The target is a type II toxin-antitoxin system RelE/ParE family toxin from an unclassified Bifidobacterium, possibly a single domain of that protein: MKAKNRSGSYKVEILPSALRDVEQIVTYIAKSLENRSAALRYADNFYTTFEDLAQLPYSRPLYGAPGTLIHEYRRESVGNYEIFYWIEEAPRQVTVARVIYARRDISKQLK

The starting binder is a nanobody (VHH): QVQLQESGGGLVQAGGSLRLSCAASGSTFFLLSVGWYRQAPGKEREFVAGITRRRTTNYADSVKGRFTISRDNDTVYLQMNSLKPEDTAVYYCAAARKLVPLFSEEPDYWGQGTQVTVSS

A model of the two together, with the target as the first chain:
């Protein structure tokens, strides 16, 4: 199994773009939908998911948008949102790039 | 954008206590590992204490048993007891976008610092 050496202890870095995405989502749910408890649950779920990527980052499906993207993105779902990240094996690092509402045009949100 | 602001510094007699706070604008502070660093005049900035979102803590040997770091969603605290003149420094709050324990990682965001002065 060529992927067996790809588990365990990756560093997880969250890009400023992903932090802005999370900020906007949490603020929207808390203030515009007036649902602070749901906002906190989503925030906790995003953070927990980011931490879990440290263990099995290759277990998630590729985004499957070849060609113009700078990175080979993978995606993971949290409720109605998708987390987009890529992996750099040499430094053993996962980089979380965006958190996007799942029904938006994702090709316009990624580089 | 994360902006960090320290408070709670001041002048205290040796053996006394101070409680520092670090507050951040925005709702993403909860995602960050946060630490306290200090810099005395003429010395390099040094790590003091760090805390992850899940409240896992780490301390420099020079402050273990005297300082306690803690947090809620938008504020990180440093309780400093049994203060010594050697603790005199500017104390900086810092945060990192990496999710590993904060002891050797480069912080991405820094506060402006708060002066702690311990008189003998």
């Amino acid at each position: 199994m060529k992927a067996k050496n790809r588990s365990g202890s990756y560093k997880v870095e969250i890009l400023p773009s992903a932090l802005r995405d999370v900020e906007q989502i949490v603020t929207y749910i808390a203030k515009s939908l007036e649902n602070r408890s749901a906002a906190l649950r989503y925030a906790d779920n995003f953070y927990t998911t980011f931490e879990d990527l440290a263990q099995l980052p290759y277990s998630r499906p590729l985004y499957g948008a070849p060609g113009t993207l700078i990175h080979e993105y993978r995606r993971e779902s949290v409720g109605n949102y998708e987390i987009f990240y890529w992996i750099e094996e040499a430094p053993r690092q996962v980089t979380v790039a965006r958190v996007i509402y799942a029904r938006r045009d994702i090709s316009k949100q990624l580089k | 954008q994360v902006q960090l602001q320290e408070s709670g510094g001041g002048l205290v007699q040796a053996g006394g206590s101070l409680r520092l706070s670090c507050a951040a604008s925005g709702s993403t502070f909860f995602l960050l590992s946060v630490g306290w660093y200090r810099q005395a005049p003429g010395k390099e900035r040094e790590f003091v204490a760090g805390i992850t979102r899940r409240r896992t803590t780490n301390y420099a040997d020079s402050v273990k048993g005297r300082f306690t770091i803690s947090r809620d969603n938008d504020t990180v605290y440093l309780q400093m007891n049994s203060l010594k003149p050697e603790d005199t420094a500017v104390y900086y709050c810092a945060a990192a976008r990496k999710l590993v324990p904060l002891f050797s990682e480069e912080p991405d965001y820094w506060g402006q610092g708060t002066q702690v002065t311990v008189s003998s």

The site comprises a target strand running from Lys11 to Ile14, a helical stretch bearing Pro16, Leu19, Val22 and Glu23, and another bearing Ala43, Asp44, Tyr47, Thr48, Phe50 and Glu51. At the start, the binder's CDR1 lies against the helices, Arg53 and Arg54 of CDR2 reach the acidic target residues around Tyr47, and CDR3 forms backbone hydrogen bonds with the strand. Residues are numbered sequentially along each chain, not by an antibody scheme. All structures and outcomes described here are computed, from evaluation of modelled interfaces, and none is measured.

The first variant carries S104E, at a CDR3 serine that has no lasting contact with the target. With S104E, predicted binding improves, and this variant becomes the running best. Glu104 makes no lasting contact either, while binder Ser27 loses its backbone hydrogen bond to target Glu23 and binder Lys98 its salt bridge to target Glu13. The contacts do not explain the gain.

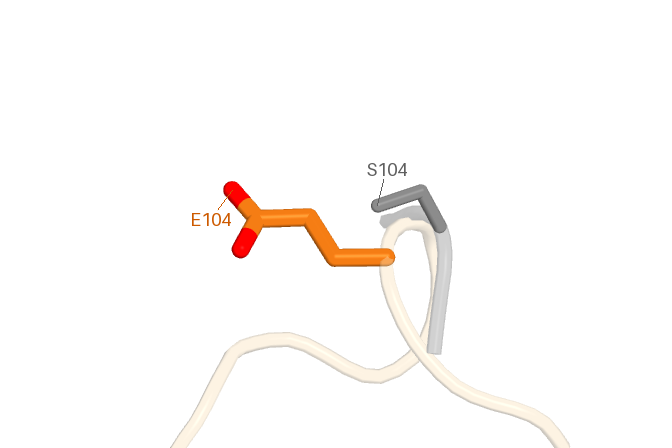
Close-up of S104E, with the old side chain in gray and the new one in orange; target residues, blue in these close-ups, are too distant to appear here. Here and below, any dashes link polar atoms that lie close in one sampled model; the text goes by what most predictions agree on, which may be fewer bonds.

L31N replaces a CDR1 leucine that rests against target Leu19, Val22, Tyr47 and Phe50. For predicted binding, the substitution is essentially inconsequential, and the running best keeps Leu31. Asn31 retains only Tyr47, and the binder loses some packing on target Leu19 and Glu51. Binder Ser27 and Thr28, however, gain hydrogen bonds to target Glu23, which may offset the lost nonpolar contact.

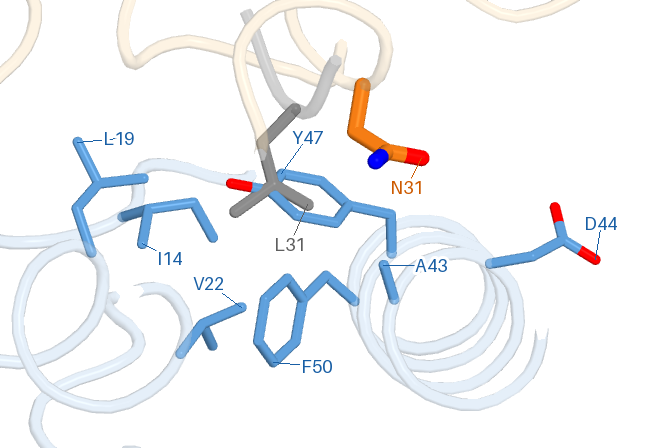
L31N beside target Ile14, Leu19, Val22, Ala43, Asp44, Tyr47 and Phe50.

L32M alters the adjacent CDR1 leucine, which leans on target Leu19. In this mutant, modelled binding is diminished, so Leu32 stays. The variant cannot be placed reliably on the target, leaving its contacts unknown. Methionine is also hydrophobic, which suggests that the compact shape of leucine matters here.

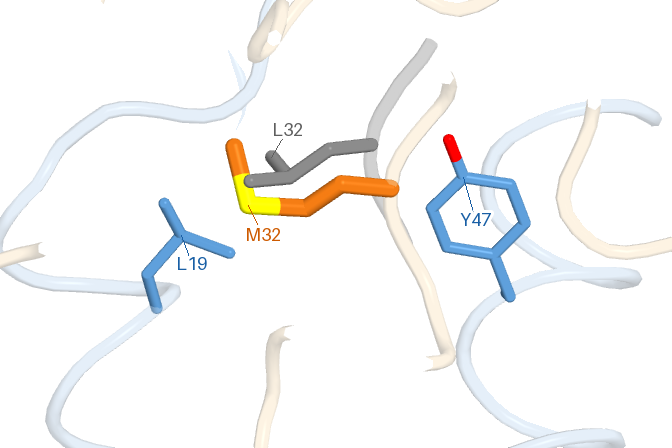
L32M with target Leu19 and Tyr47.

The next variant combines F30V and R97L. Phe30 in CDR1 touches target Ala43. Arg97 in CDR3 forms a salt bridge with target Glu13, hydrogen bonds with the Ile14 backbone, and lies against Ile14, Pro16 and Leu19. What the pair produces is much weaker predicted binding, and neither substitution is kept. No dependable binding mode emerges. Leucine cannot supply arginine's charge or side-chain hydrogen bonds, a plausible cause, although the smaller residue at position 30 may contribute.

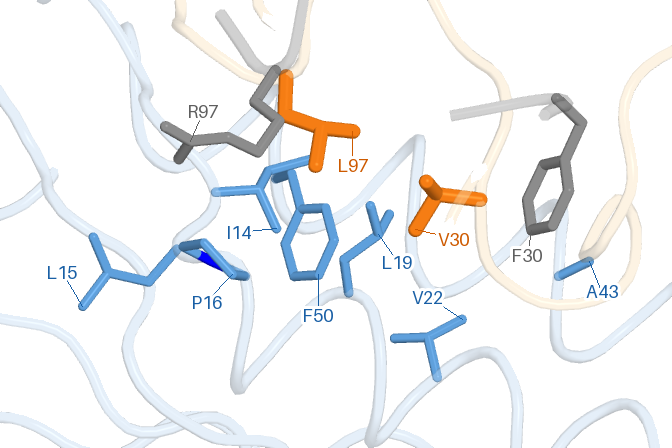
R97L and F30V laid onto the earlier design's pose, near target Ile14, Pro16, Leu19 and Ala43.

L31I exchanges the leucine that meets target Leu19, Val22, Tyr47 and Phe50 for its isomer. The sequence containing L31I is predicted to bind far more loosely and is set aside. Its position on the target is uncertain. Since asparagine is tolerated here, hydrophobicity seems less important than shape: leucine and asparagine both branch at the gamma carbon, whereas isoleucine branches next to the backbone and may crowd the loop.

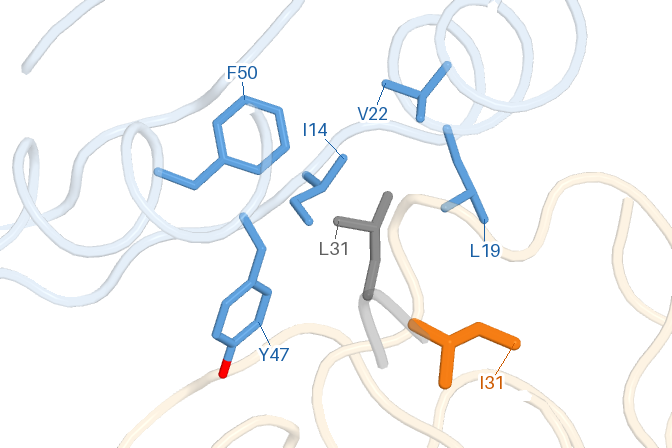
L31I superimposed on the earlier design's pose, with target Ile14, Leu19, Val22, Tyr47 and Phe50.

L99N and Y109R are introduced together in CDR3. Leu99 shares a backbone hydrogen bond with target Val12 and nestles among Val12, Ile14, Tyr47, Phe50 and Glu51, while Tyr109 only grazes target Leu19. With both substitutions, predicted binding weakens sharply, and the running best is unchanged. The model settles on no trustworthy arrangement. A polar amide would suit the largely nonpolar surroundings of Leu99 poorly, but its effect cannot be separated from that of Y109R.

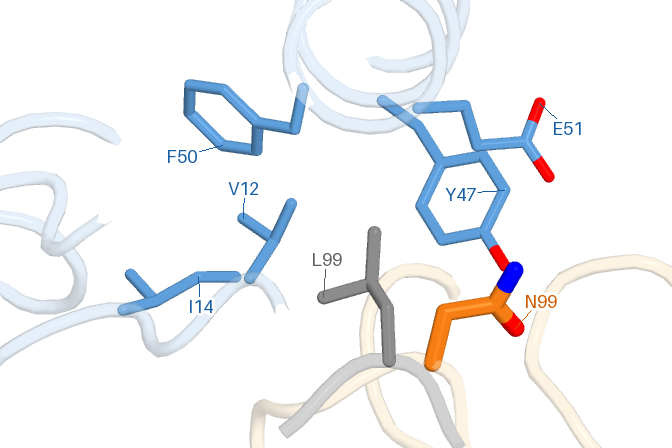
L99N laid onto the earlier design's pose, among target Val12, Ile14, Tyr47, Phe50 and Glu51.

Another variant pairs T28V with F103S. Thr28 in CDR1 sits against target Leu19, Val22 and Glu23, and Phe103 in CDR3 has no persistent target contact. For predicted binding, the pair is strongly beneficial, and both join S104E in the running best. Val28 touches the same residues as threonine, and Ser103 remains off the interface. Elsewhere, binder Arg54 and Lys98 lose packing on target Glu51 and Glu13, respectively, and Leu99 loses its backbone bond to target Val12. A methyl in place of a hydroxyl may better match Leu19 and Val22, but neither substitution is tested alone.

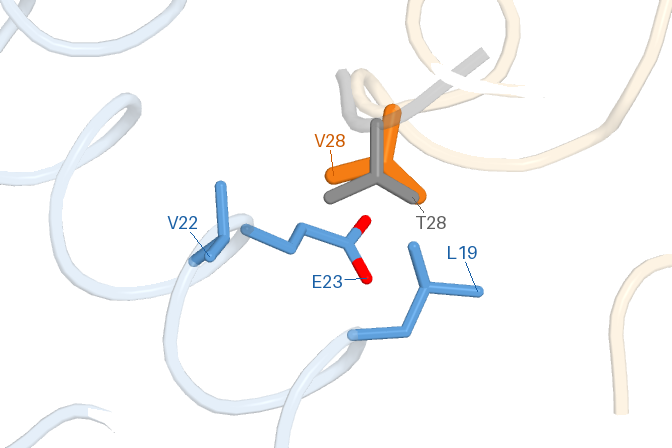
T28V against target Leu19, Val22 and Glu23.

Y109E places an acid at the CDR3 position where tyrosine brushes target Leu19. Modelled binding of this mutant is greatly diminished, and Tyr109 is retained. Glu109 has no stable target contact, although binder Lys98 regains its packing on target Glu13. The lost contact seems too light to explain the drop; the ring may also support CDR3, or added negative charge may be unfavorable near an acidic site.

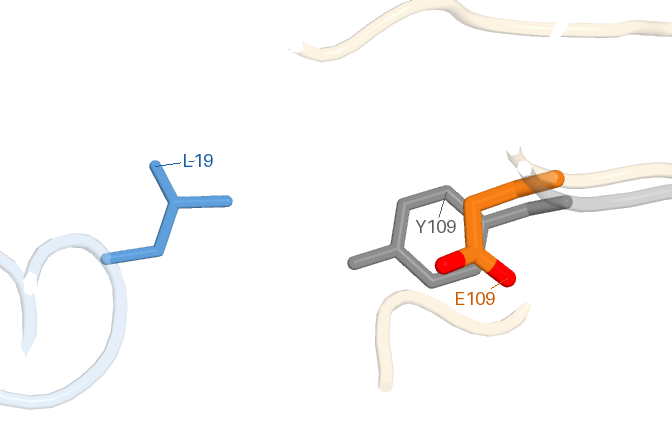
Y109E near target Leu19.

R97I replaces only the arginine that engages target Glu13, Ile14, Pro16 and Leu19. What R97I produces is far weaker predicted binding, so Arg97 remains. No reliable placement is found. This variant isolates position 97 and suggests that a short, branched hydrocarbon cannot stand in for a long side chain that combines packing with polar bonds to the strand.

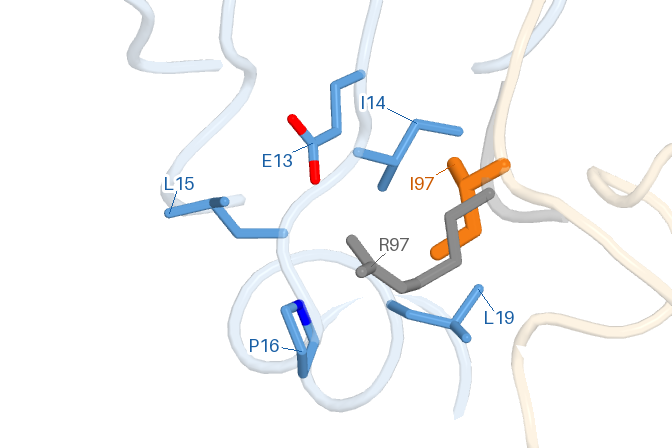
R97I superimposed on the earlier design's pose, with target Glu13, Ile14, Leu15, Pro16 and Leu19.

L31F and R97K are tested together. In the running best, Leu31 contacts target Leu19, Val22 and Tyr47, and Arg97 holds its salt bridge to Glu13 and hydrogen bonds to Ile14. The sequence containing both is expected to bind much more loosely and is not carried forward. Its binding mode is unresolved. Lysine keeps the charge but lacks arginine's flat, multiply bonding tip, and phenylalanine may be too bulky between the helices; either could be responsible.

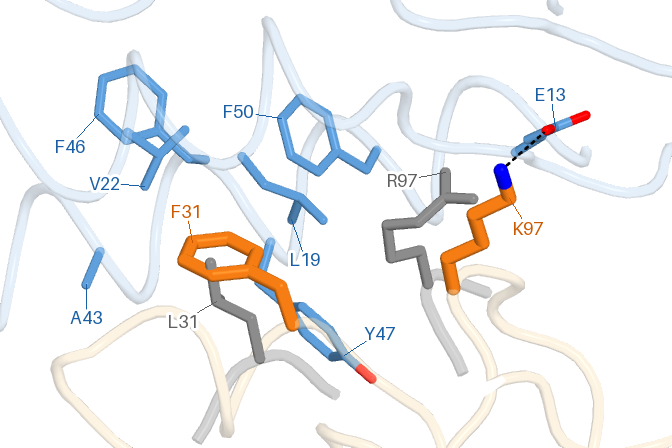
R97K and L31F with target Glu13, Leu19, Val22, Ala43, Phe46, Tyr47 and Phe50.

V28P changes the CDR1 valine lying on target Leu19, Val22 and Glu23. With V28P, computed binding weakens greatly, and Val28 is kept. Pro28 touches the same residues, and binder Lys98 and Leu99 recover contacts with the target strand, but binder Arg54 loses a salt bridge to target Asp44 and packing on Tyr47. Nonpolar character alone appears insufficient: proline restricts the backbone and removes its amide hydrogen, which may shift how the binder sits.

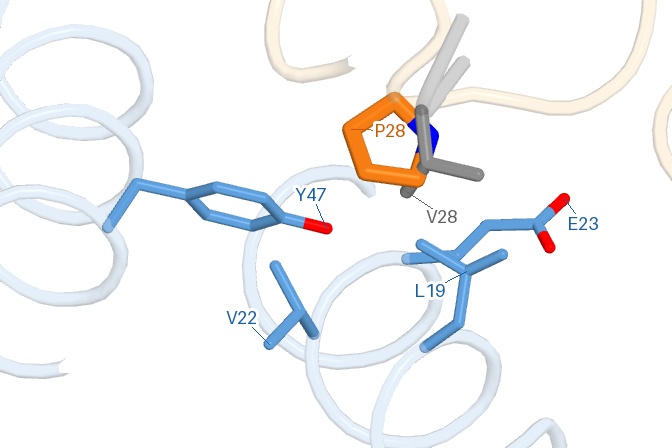
V28P beside target Leu19, Val22, Glu23 and Tyr47.

S27K alters the CDR1 serine whose backbone hydrogen bonds to target Glu23. For predicted binding, S27K is harmful, and Ser27 stays. Lys27 makes only glancing contact with Glu23 and forms no salt bridge, while binder Arg54 and Lys98 gain packing on target Glu51 and Glu13. The small serine probably allows a close backbone approach that a nearby opposite charge does not replace.

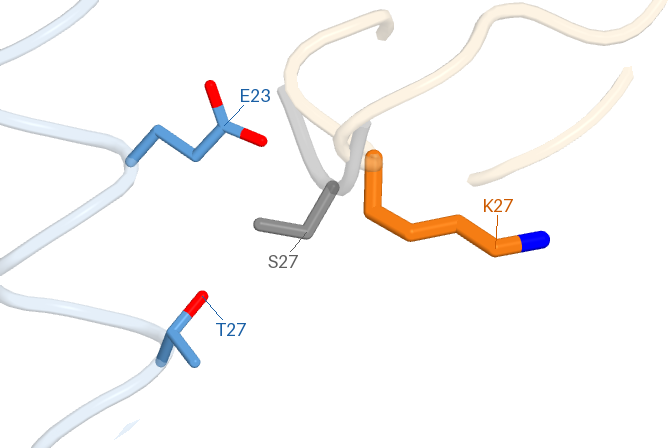
S27K with target Glu23 and Thr27.

L32I is combined with R53L. Leu32 rests on target Leu19, and Arg53 in CDR2 forms a salt bridge with target Asp44 while lying against Tyr47. In this double mutant, predicted binding is severely diminished, and both substitutions are dropped. The complex cannot be modelled with confidence. Removing a positive charge from an acidic patch is a likely cost, but the methionine variant suggests that position 32 is also sensitive.

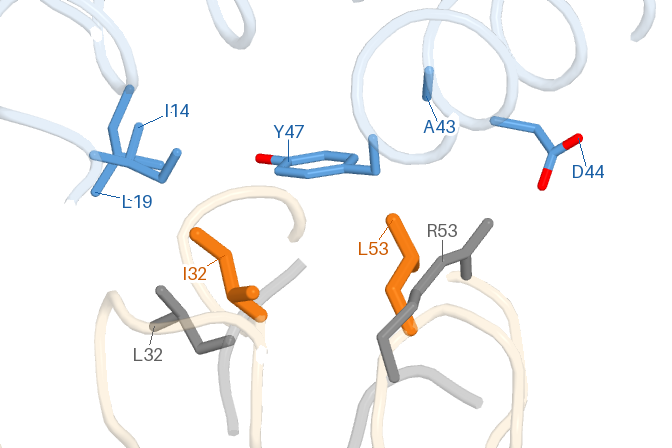
R53L and L32I near target Ile14, Leu19, Ala43, Asp44 and Tyr47.

S33P replaces a CDR1 serine with no sustained target contact. What S33P produces is tighter predicted binding, and it joins S104E, T28V and F103S in the running best. Pro33 also stays clear of the target, but its neighbors shift. Binder Val28 trades target Leu19 for Val26, Leu31 trades Val22 for Ala43, Leu32 gains Tyr47, and Phe30 leaves Ala43. Proline may act indirectly, holding CDR1 in a conformation that fits the helices better.

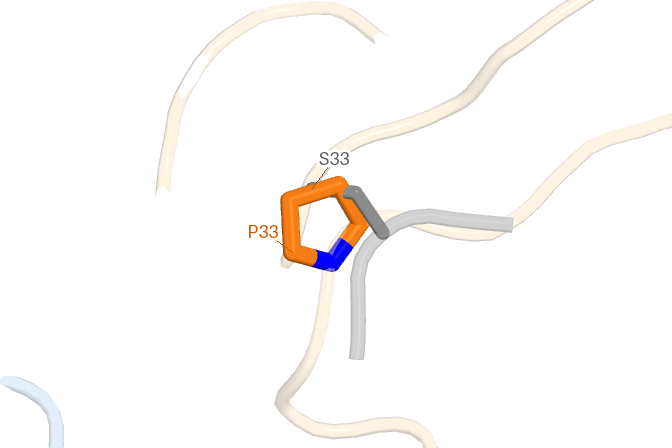
Close-up of S33P, with no target residue near enough to be drawn.

Y109D substitutes the CDR3 tyrosine, which now lies firmly against target Leu19. The sequence containing Y109D is predicted to bind far more loosely, so Tyr109 remains. Asp109 holds no target contact, and binder Arg97 loses its salt bridge to target Glu13, although Arg54 gains a hydrogen bond to target Thr48. As with glutamate, an acid cannot cover Leu19 as the ring does, and it may also disturb Arg97.

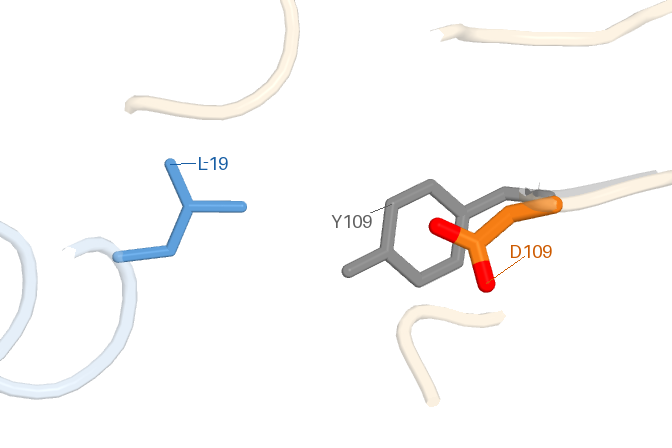
Y109D near target Leu19.

V100T adds a hydroxyl to the CDR3 residue that packs against target Lys11. With V100T, modelled binding weakens, and Val100 is retained. Thr100 only skims Lys11. The two side chains are nearly the same size, so valine probably suits the hydrocarbon stem of the lysine better.

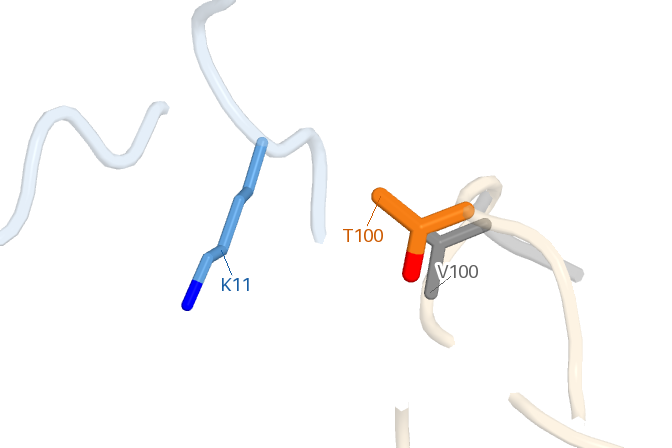
V100T beside target Lys11.

The best design overall carries T28V, S33P, F103S and S104E, and is predicted to bind far better than the starting nanobody, with a confidently modelled interface: QVQLQESGGGLVQAGGSLRLSCAASGSVFFLLPVGWYRQAPGKEREFVAGITRRRTTNYADSVKGRFTISRDNDTVYLQMNSLKPEDTAVYYCAAARKLVPLSEEEPDYWGQGTQVTVSS

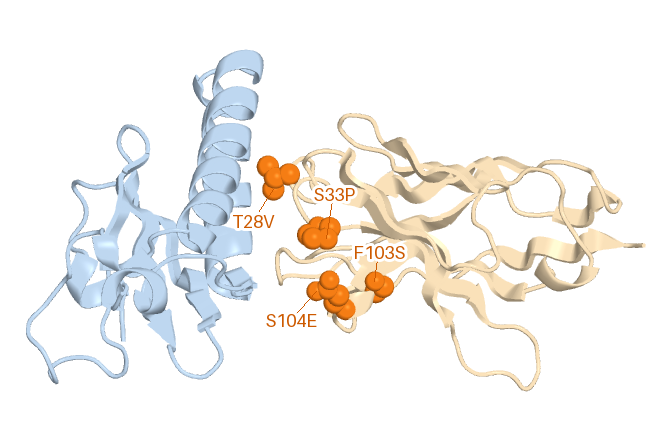
The final complex, with the target in pale blue, the binder in pale orange and the side chains that differ from the start as orange spheres.

The predictions favor a binder that pairs CDR3 with the target strand and covers the helices with well-fitting nonpolar side chains. Along the strand, they favor arginine at position 97 for target Glu13 and the Ile14 backbone, and valine at 100 for target Lys11, which also forms a salt bridge with binder Glu105 in the final model. Binder Leu99 lies on target Val12, Ile14 and Phe50, and binder Arg53 and Arg54 complement the acidic patch of Asp44 and Glu51, although positions 53 and 99 are changed only in pairs and 54 is untested.

On the helices, the models favor a small serine at binder position 27, valine at 28, leucine at 31 (with asparagine tolerated), leucine at 32 and tyrosine at 109. Away from direct contact, they favor Pro33 and Glu104, with Ser103 supported only alongside Val28. They argue against lysine at 27, proline at 28, isoleucine at 31, methionine at 32, a hydrophobic replacement for Arg97, threonine at 100 and an acid at 109.